# A helical minibinder against a DUF4280 domain

An arginine on a strand supplies the one firmly positive charge at this site, among aspartates and proline-bearing loops. The target is a DUF4280 domain-containing protein from a Flavobacteriales bacterium, and the binder has 92 residues. All structures and binding effects here come from computation, not experiment.

Target sequence: MRAFSRVLLTSMALLFSVLAPYAQSVVLDNTGTTCAYTVAIKWGSIGQCTTPPSYPCPISSSSSHHVNGGQLLTVPVPAGADGPCQLKVLNGSNVQVADGRCHIPNGGFDFNDCNINSVHIDVTQAWTVKWLYN

Starting binder: QELSDEELAALAEKRLRQARELMELAERLGGSEQVQARLELNEAALERLIRKIASGRGAVFNDDERWYLKNVKYEFAHYRDEILRRARAAAQ

Structure prediction before any mutation:
């Protein structure tokens, strides 16, 4: 690759990264614990999720994801949806420990699990589910 | 699911007070029209939930209503932060 071509390709790659359709995704960041969790996601039209207290969010699909301790998993938003309407977290005994919904851009859930007195799940505007010790 | 209907009723009264305090704050500090509209929607929703209590049907809250009462504090925290950020910007 000639030096001019390398500069052009680098510049095109940077422009392409800015101009390319980005994939909306949910990040499941379990790097903070040693236990596994299952994340059940109902996907849909979160742009309609505006009216309290029901915050309607038409569901188009659902999926379930296993996230091991120490793992980070990136889940693309499926076609036909613009984000997660509901996100439930279940522990290894299939007990629900969190239930996040579309209208809260940043929320947290405290629970006892994983032989720890407290584990915090932080659901953010960037659709990151992060397991934290308190 | 962990809270009784009676606890949820008390929570609804608390959330209504919180919403009204934020509406007053937004009026004083110049909160955006969007934030003020969002707070008005929440006030109306909370008034409806409280009226359900007054009807003597305390066991009628559905899953969405229970979730809302527990978690709307995060929505309110976001509005408070936005009101304060906007007010600080306007004071420059």

Every swap is made in the binder, and each variant is compared with the working design, the best one so far.

## The third helix, from Arg101 to Gly108

With glutamate in place of Asp64 and alanine in place of Tyr68, the binder is predicted to bind much more weakly. On its third helix, Asp64 forms a salt bridge with the target's Arg101, while Tyr68 covers the target's Pro52, Pro53 and Tyr55. The variant has no reliable placement. Glutamate keeps the charge but alanine removes a broad ring, making the latter the likelier cause.

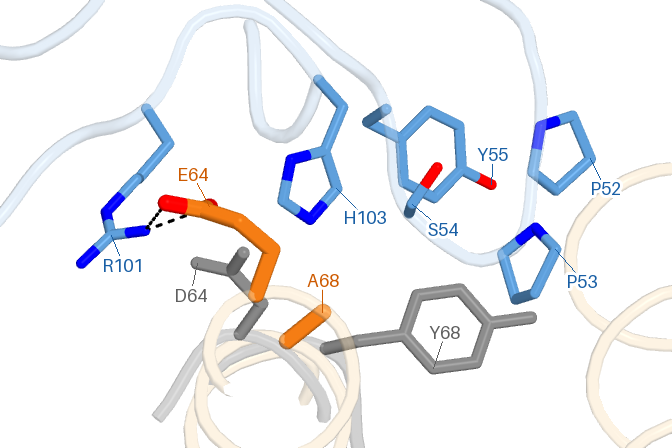
Alanine at 68 and glutamate at 64 near the target's Pro52, Pro53, Tyr55 and Arg101, with old side chains gray, new ones orange and target residues blue. These views use one predicted model apiece and draw its polar contacts as dashes; the description keeps to bonds found in a majority of the models.

Glutamate in place of Arg38, with phenylalanine in place of Tyr74, leaves predicted binding about the same. Arg38, on the second helix, hydrogen-bonds to the target's Thr50 backbone and Tyr55, whereas glutamate only grazes the target's His103. Phenylalanine loses tyrosine's hydrogen bond to the target's Gly108 backbone but rests against Gly107 and Phe109. These hydrogen bonds seem dispensable here, though neither swap is kept.

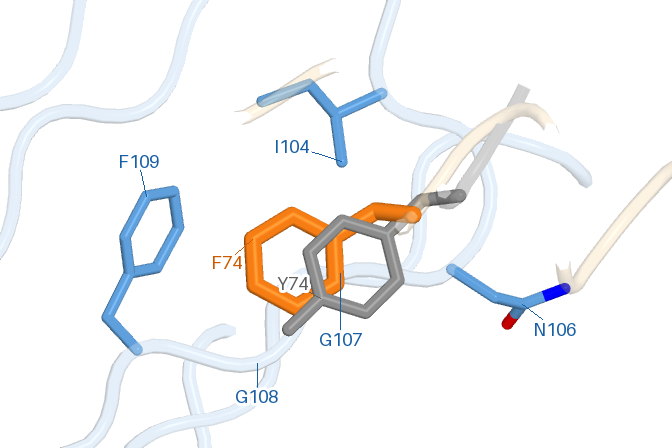
Phenylalanine in place of Tyr74, beside the target's Gly107, Gly108 and Phe109.

Isoleucine in place of both Leu49 and Tyr68 makes the modelled interaction much weaker. Both original residues touch the target's Pro53, and without them no convincing complex forms. Aromatic faces stack well on proline rings, which a branched aliphatic chain may imitate poorly.

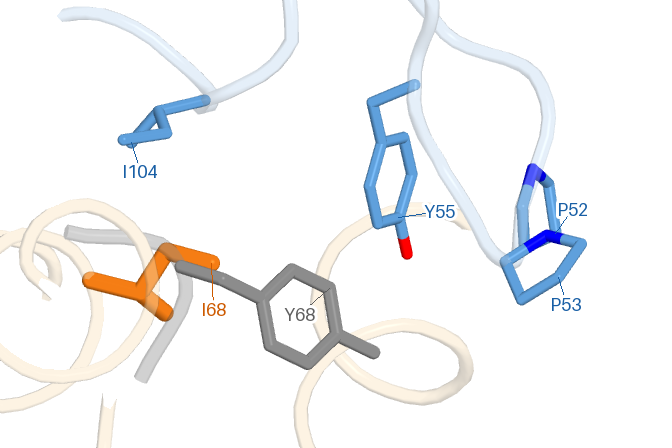
Isoleucine in place of Tyr68, near the target's Pro52, Pro53 and Tyr55.

Tyrosine in place of Gln34 and histidine in place of Tyr74 are predicted to strengthen binding. Position 34 makes no lasting contact before or after. His74 lies against the target's Gly108 and Phe109 and hydrogen-bonds to Asp110. The binder's Lys73 also gains a salt bridge to that aspartate, and Asn71 bonds to its backbone. A smaller, polar ring plausibly suits this acidic spot, although it is not tested alone. Both swaps enter the working design.

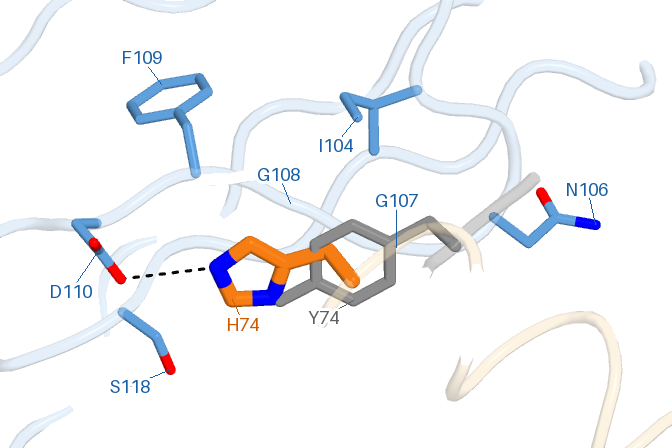
Histidine in place of Tyr74, with the target's Gly108, Phe109 and Asp110.

## The charged contacts and the Asn106 loop

The modelled interaction gets weaker with glycine in place of Arg57 and leucine in place of Asp64. Position 57, in a binder loop, stays clear of the target. Leucine gives up the salt bridge and merely brushes the target's Pro53, Ser54 and Arg101. Lost charge pairing is a reasonable explanation, though glycine could also loosen the loop.

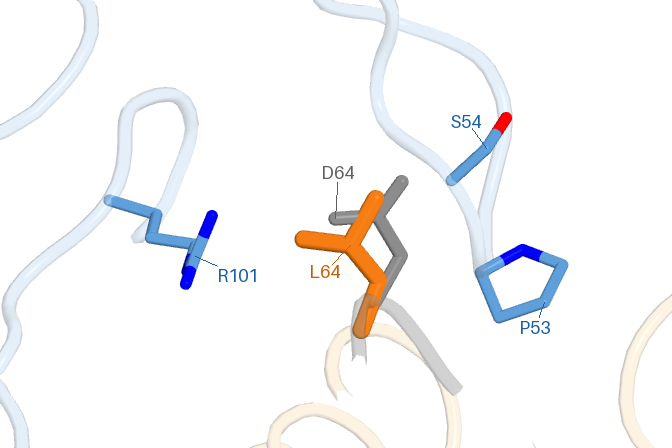
Leucine in place of Asp64, near the target's Pro53, Ser54 and Arg101.

Tyrosine in place of Asn42, together with histidine in place of Lys73, is predicted to weaken binding sharply. Asn42 sits against the target's Pro52 and Lys73 pairs with its Asp110, but the variant finds no dependable position. Tyrosine may crowd the proline, while a shorter, mostly neutral histidine is a poor substitute for lysine.

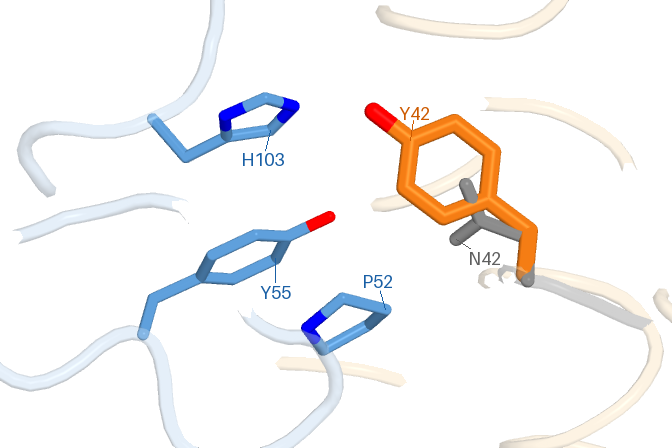
Tyrosine in place of Asn42, laid onto the earlier pose near the target's Pro52, Tyr55 and His103.

Predicted binding is essentially unchanged by arginine in place of Glu43 and tyrosine in place of His78. Position 43 remains out of contact. His78 touches the target's Pro105 and Asn106, and tyrosine retains only the proline. The binder's Glu75 gains contact with that proline as Asn71 loses its backbone bond, perhaps an even trade. The working design stands.

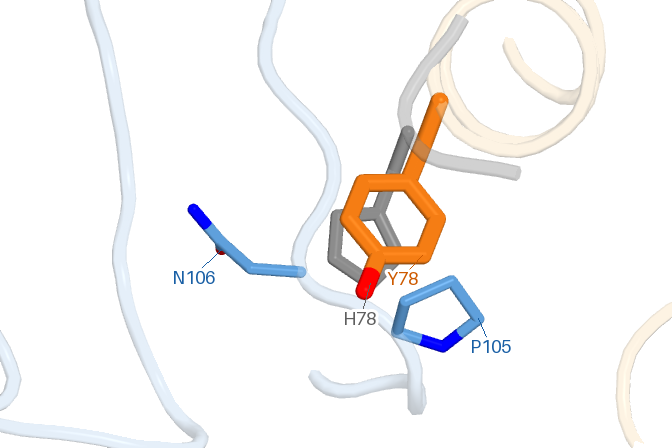
Tyrosine in place of His78, beside the target's Pro105 and Asn106.

A variant with asparagine in place of Ala45, leucine in place of Phe76 and tyrosine in place of His78 is predicted to bind more tightly. The binder shifts, so that position 45 moves from the target's Pro52 to Pro53 and Tyr78 settles on its Asn106 and Gly107. Tyr34 now hydrogen-bonds to that asparagine, and Arg38 leaves the target's Thr50 and Tyr55 for its His103 backbone and Pro105. Position 76 has no steady contact either way. Since Tyr78 brought no gain before, the benefit probably involves its new companions. All three are carried forward.

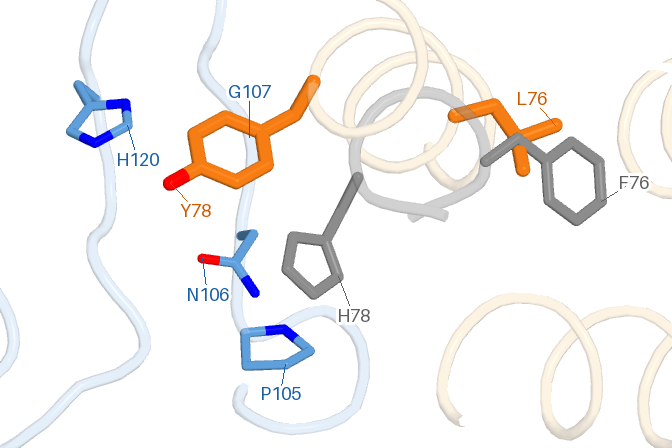
Tyrosine at 78 and leucine at 76, with the target's Pro105, Asn106 and Gly107.

With phenylalanine in place of Tyr68 and methionine in place of Tyr79, the modelled interaction gets stronger. Phe68 keeps the ring against the target's Pro53 and Ile104, nonpolar partners with no need for a hydroxyl. Met79 still touches the target's Asn106 but gives up a hydrogen bond to it, which the binder's Glu75 now supplies. Val72 also gains contact with the target's Ile104. The pair may let the helix seat better, and both join the working design.

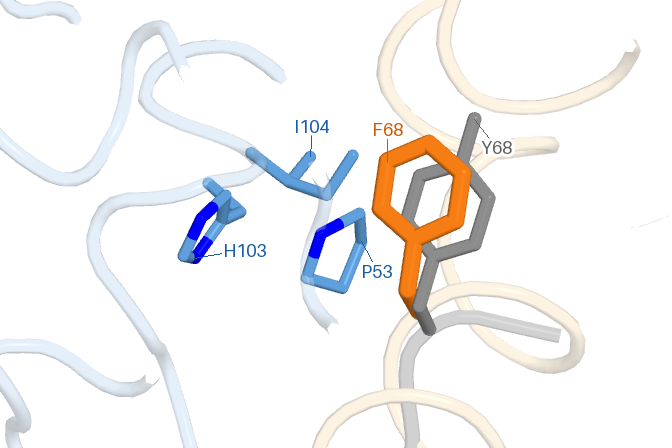
Phenylalanine in place of Tyr68, near the target's Pro53, His103 and Ile104.

On this background, glycine in place of Arg57 and leucine in place of Asp64 are predicted to weaken binding greatly. Position 57 still makes no contact. Leucine now touches the target's Ser54, Tyr55, Arg101 and His103, yet both Asp64 and the binder's Asp63 lose their salt bridges to Arg101. Extra packing apparently cannot replace charge pairing.

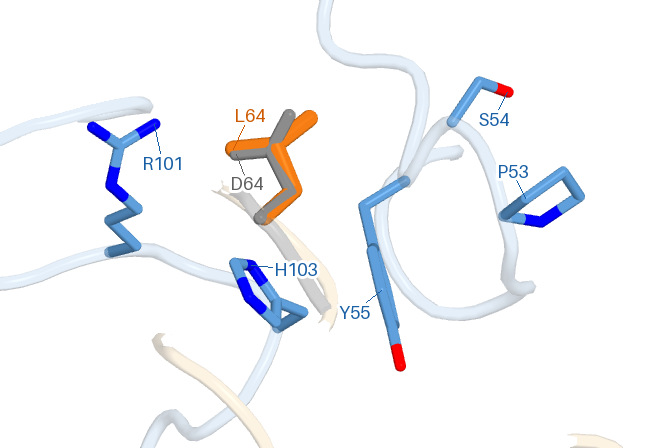
Leucine in place of Asp64 among the target's Ser54, Tyr55, Arg101 and His103, with the old binder laid onto the new pose.

Alanine in place of Asn45, lysine in place of Tyr78 and glutamate in place of Leu84 give a much weaker modelled interaction. In the working design Tyr78 spans the target's Asn106, Gly107 and Asp122, hydrogen-bonding to the aspartate; lysine reaches only Asn106. Position 84 stays out of contact. The binder slides, returning Ala45 to the target's Pro52 and Arg38 to its Thr50. This suggests that positions 45 and 78 help hold the shifted arrangement.

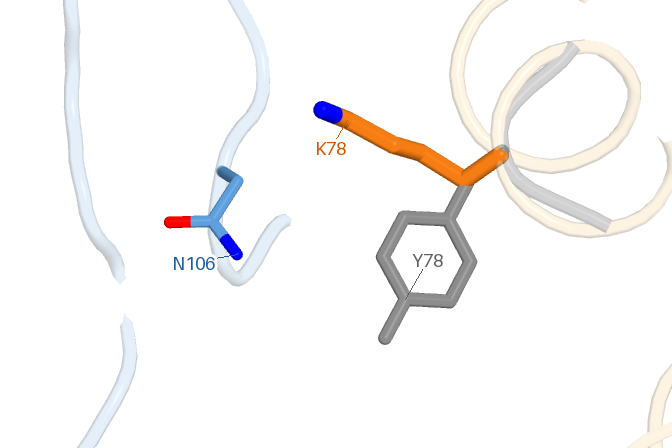
Lysine in place of Tyr78 beside the target's Asn106, with the old binder laid onto the new pose.

The binder is predicted to bind far more weakly with glutamine in place of Arg38, glutamate in place of Asp63 and phenylalanine in place of His74. Arg38 and His74 hydrogen-bond to the target's backbone at His103 and Gly108, respectively, and Asp63 pairs with its Arg101. No trustworthy complex remains. Changes at 38 and 74 were tolerated in the starting design, so any greater importance may belong to the shifted arrangement.

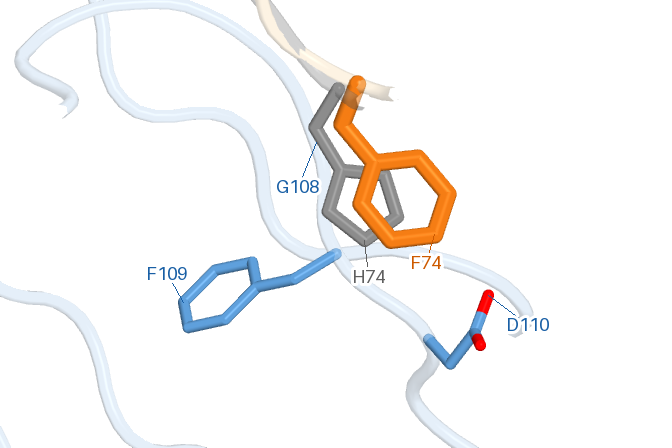
Phenylalanine in place of His74, laid onto the earlier pose by the target's Gly108, Phe109 and Asp110.

## Along Thr50, the paired prolines and Ser54

Glutamine in place of Leu49 and tryptophan in place of Glu65 weaken predicted binding severely. Leu49 only skims the target's Ser54, whereas Glu65 hydrogen-bonds to it and leans on Pro53. The variant cannot be placed with confidence, possibly because the bulky indole does not fit this polar contact.

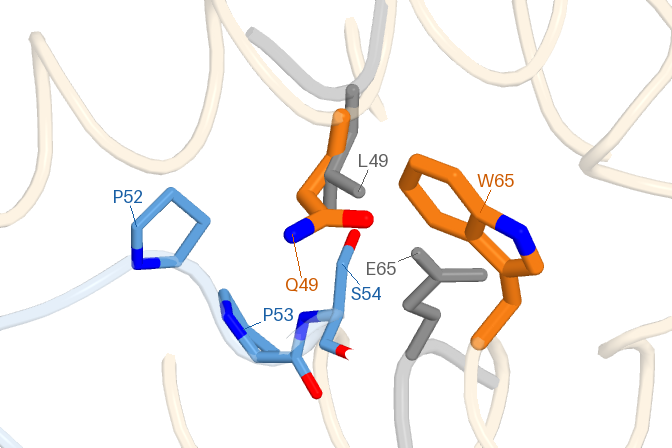
Tryptophan at 65 and glutamine at 49, laid onto the earlier pose near the target's Pro52, Pro53 and Ser54.

Asparagine in place of both Leu41 and Glu65 is predicted to weaken binding markedly. Leu41 normally rests on the target's Thr50, but this variant has no credible docking position. Asparagine offers less nonpolar surface at 41 and may be too short at 65 to reach the target's Ser54.

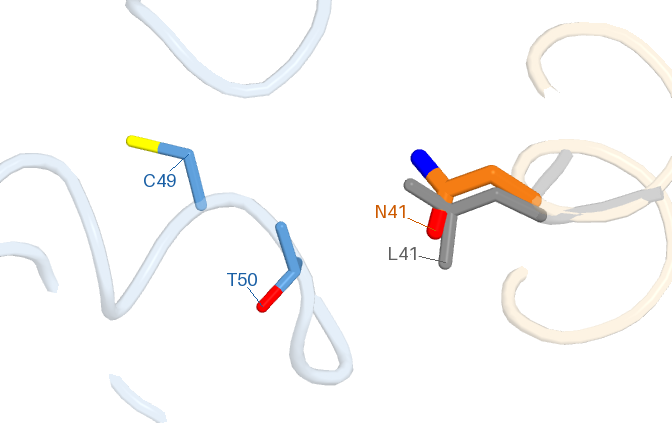
Asparagine in place of Leu41, laid onto the earlier pose by the target's Cys49 and Thr50.

With isoleucine in place of Glu65 and tyrosine in place of Phe68, the modelled interaction gets much weaker. The placement is again uncertain. Isoleucine's side chain cannot hydrogen-bond to the target's Ser54, and since earlier working designs accommodated Tyr68, suspicion falls mainly on position 65.

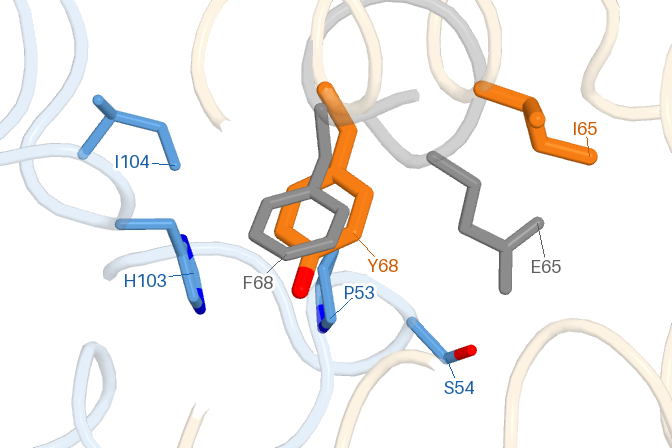
Tyrosine at 68 and isoleucine at 65, laid onto the earlier pose near the target's Pro53, Ser54 and Ile104.

## The rings and their neighbours

Lysine in place of Arg48, phenylalanine in place of Trp67 and tyrosine in place of Phe68 yield a variant predicted to bind much more weakly. Arg48 lies on the target's Pro52. Trp67 covers the target's Asp99, Gly100, Arg101 and Ile104 and hydrogen-bonds to the Asp99 backbone. Phenylalanine lacks both the indole's breadth and its NH donor, which may explain why no firm arrangement emerges.

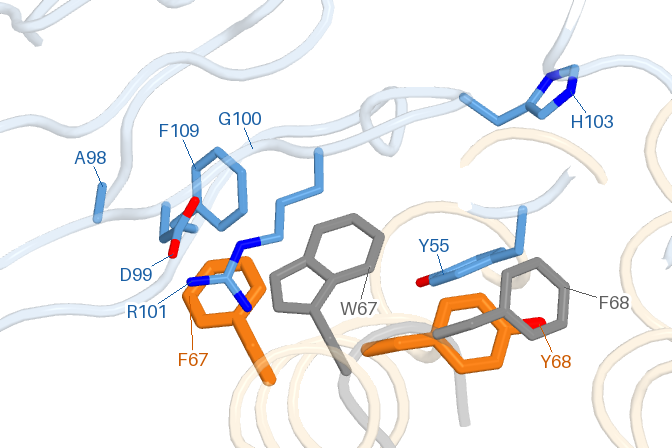
Phenylalanine at 67 and tyrosine at 68, with the target's Asp99, Gly100 and Arg101.

Phenylalanine in place of Leu41 and tyrosine in place of Val72 are predicted to weaken binding. Phe41 keeps the target's Thr50 and adds Pro52, but Tyr72 hardly meets the target's Ile104, against which valine fits. The binder's Glu75 also loses its hydrogen bond to the target's Asn106. The larger side chains may disturb the seating of the helices.

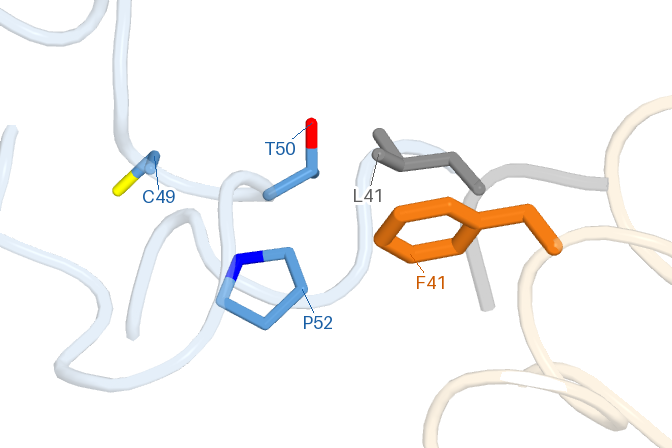
Phenylalanine in place of Leu41, near the target's Cys49, Thr50 and Pro52.

The modelled interaction gets far weaker with threonine in place of Arg48 and leucine in place of Tyr78. No well-defined complex results. Threonine is probably too short to cover the target's Pro52, and leucine cannot reproduce tyrosine's hydrogen bond to the target's Asp122.

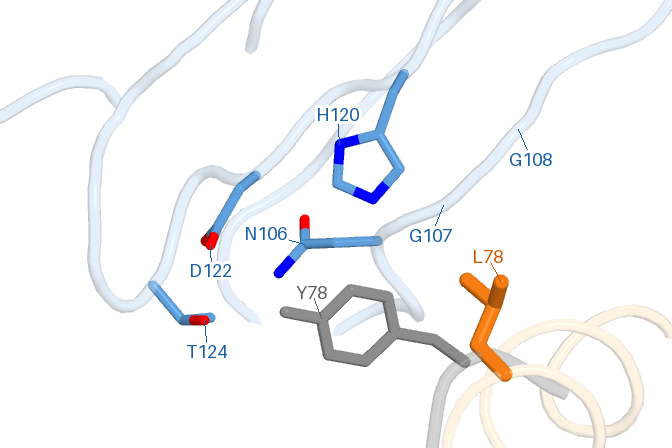
Leucine in place of Tyr78, near the target's Asn106, Gly107 and Asp122.

## The whole interface

The best design carries Tyr34, Asn45, Phe68, His74, Leu76, Tyr78 and Met79. It has a confidently modelled interface and is predicted to bind much more tightly than the starting binder.

Final binder: QELSDEELAALAEKRLRQARELMELAERLGGSEYVQARLELNEANLERLIRKIASGRGAVFNDDERWFLKNVKHELAYMRDEILRRARAAAQ

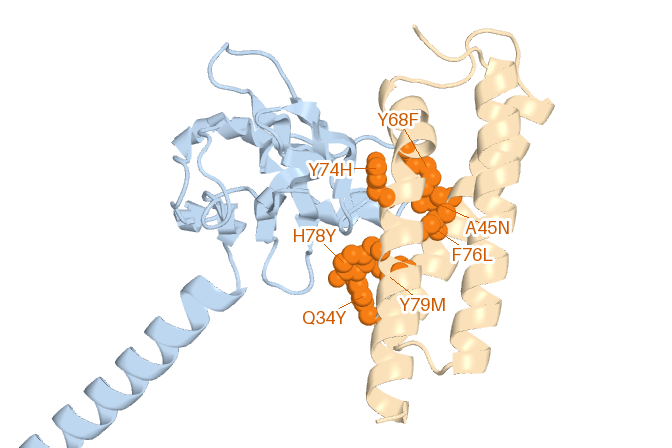
The final complex, with the target pale blue, the binder pale orange and side chains that differ from the start as orange spheres.

Because the swaps came in groups, individual preferences remain inferences. The predictions favor an aromatic core on the third helix: tryptophan at 67 over the target's Asp99 to Arg101, and phenylalanine at 68, with a compact valine at 72, against its Pro53 and Ile104. Around this core they favor aspartates at 63 and 64 for the target's Arg101, lysine at 73 for Asp110, glutamate at 65 for Ser54, histidine at 74 for Gly108 and tyrosine at 78 for Asp122. The binder's Tyr34, Glu75 and Met79 surround the target's Asn106, while Arg38, Leu41, Asn45 and Arg48 brace the second helix against the site.

The predictions argue against removing the rings at 68 or 78, shrinking Trp67, replacing Glu65, adding bulk at 42 or 72, or trading the salt bridges to Arg101 for nonpolar contact.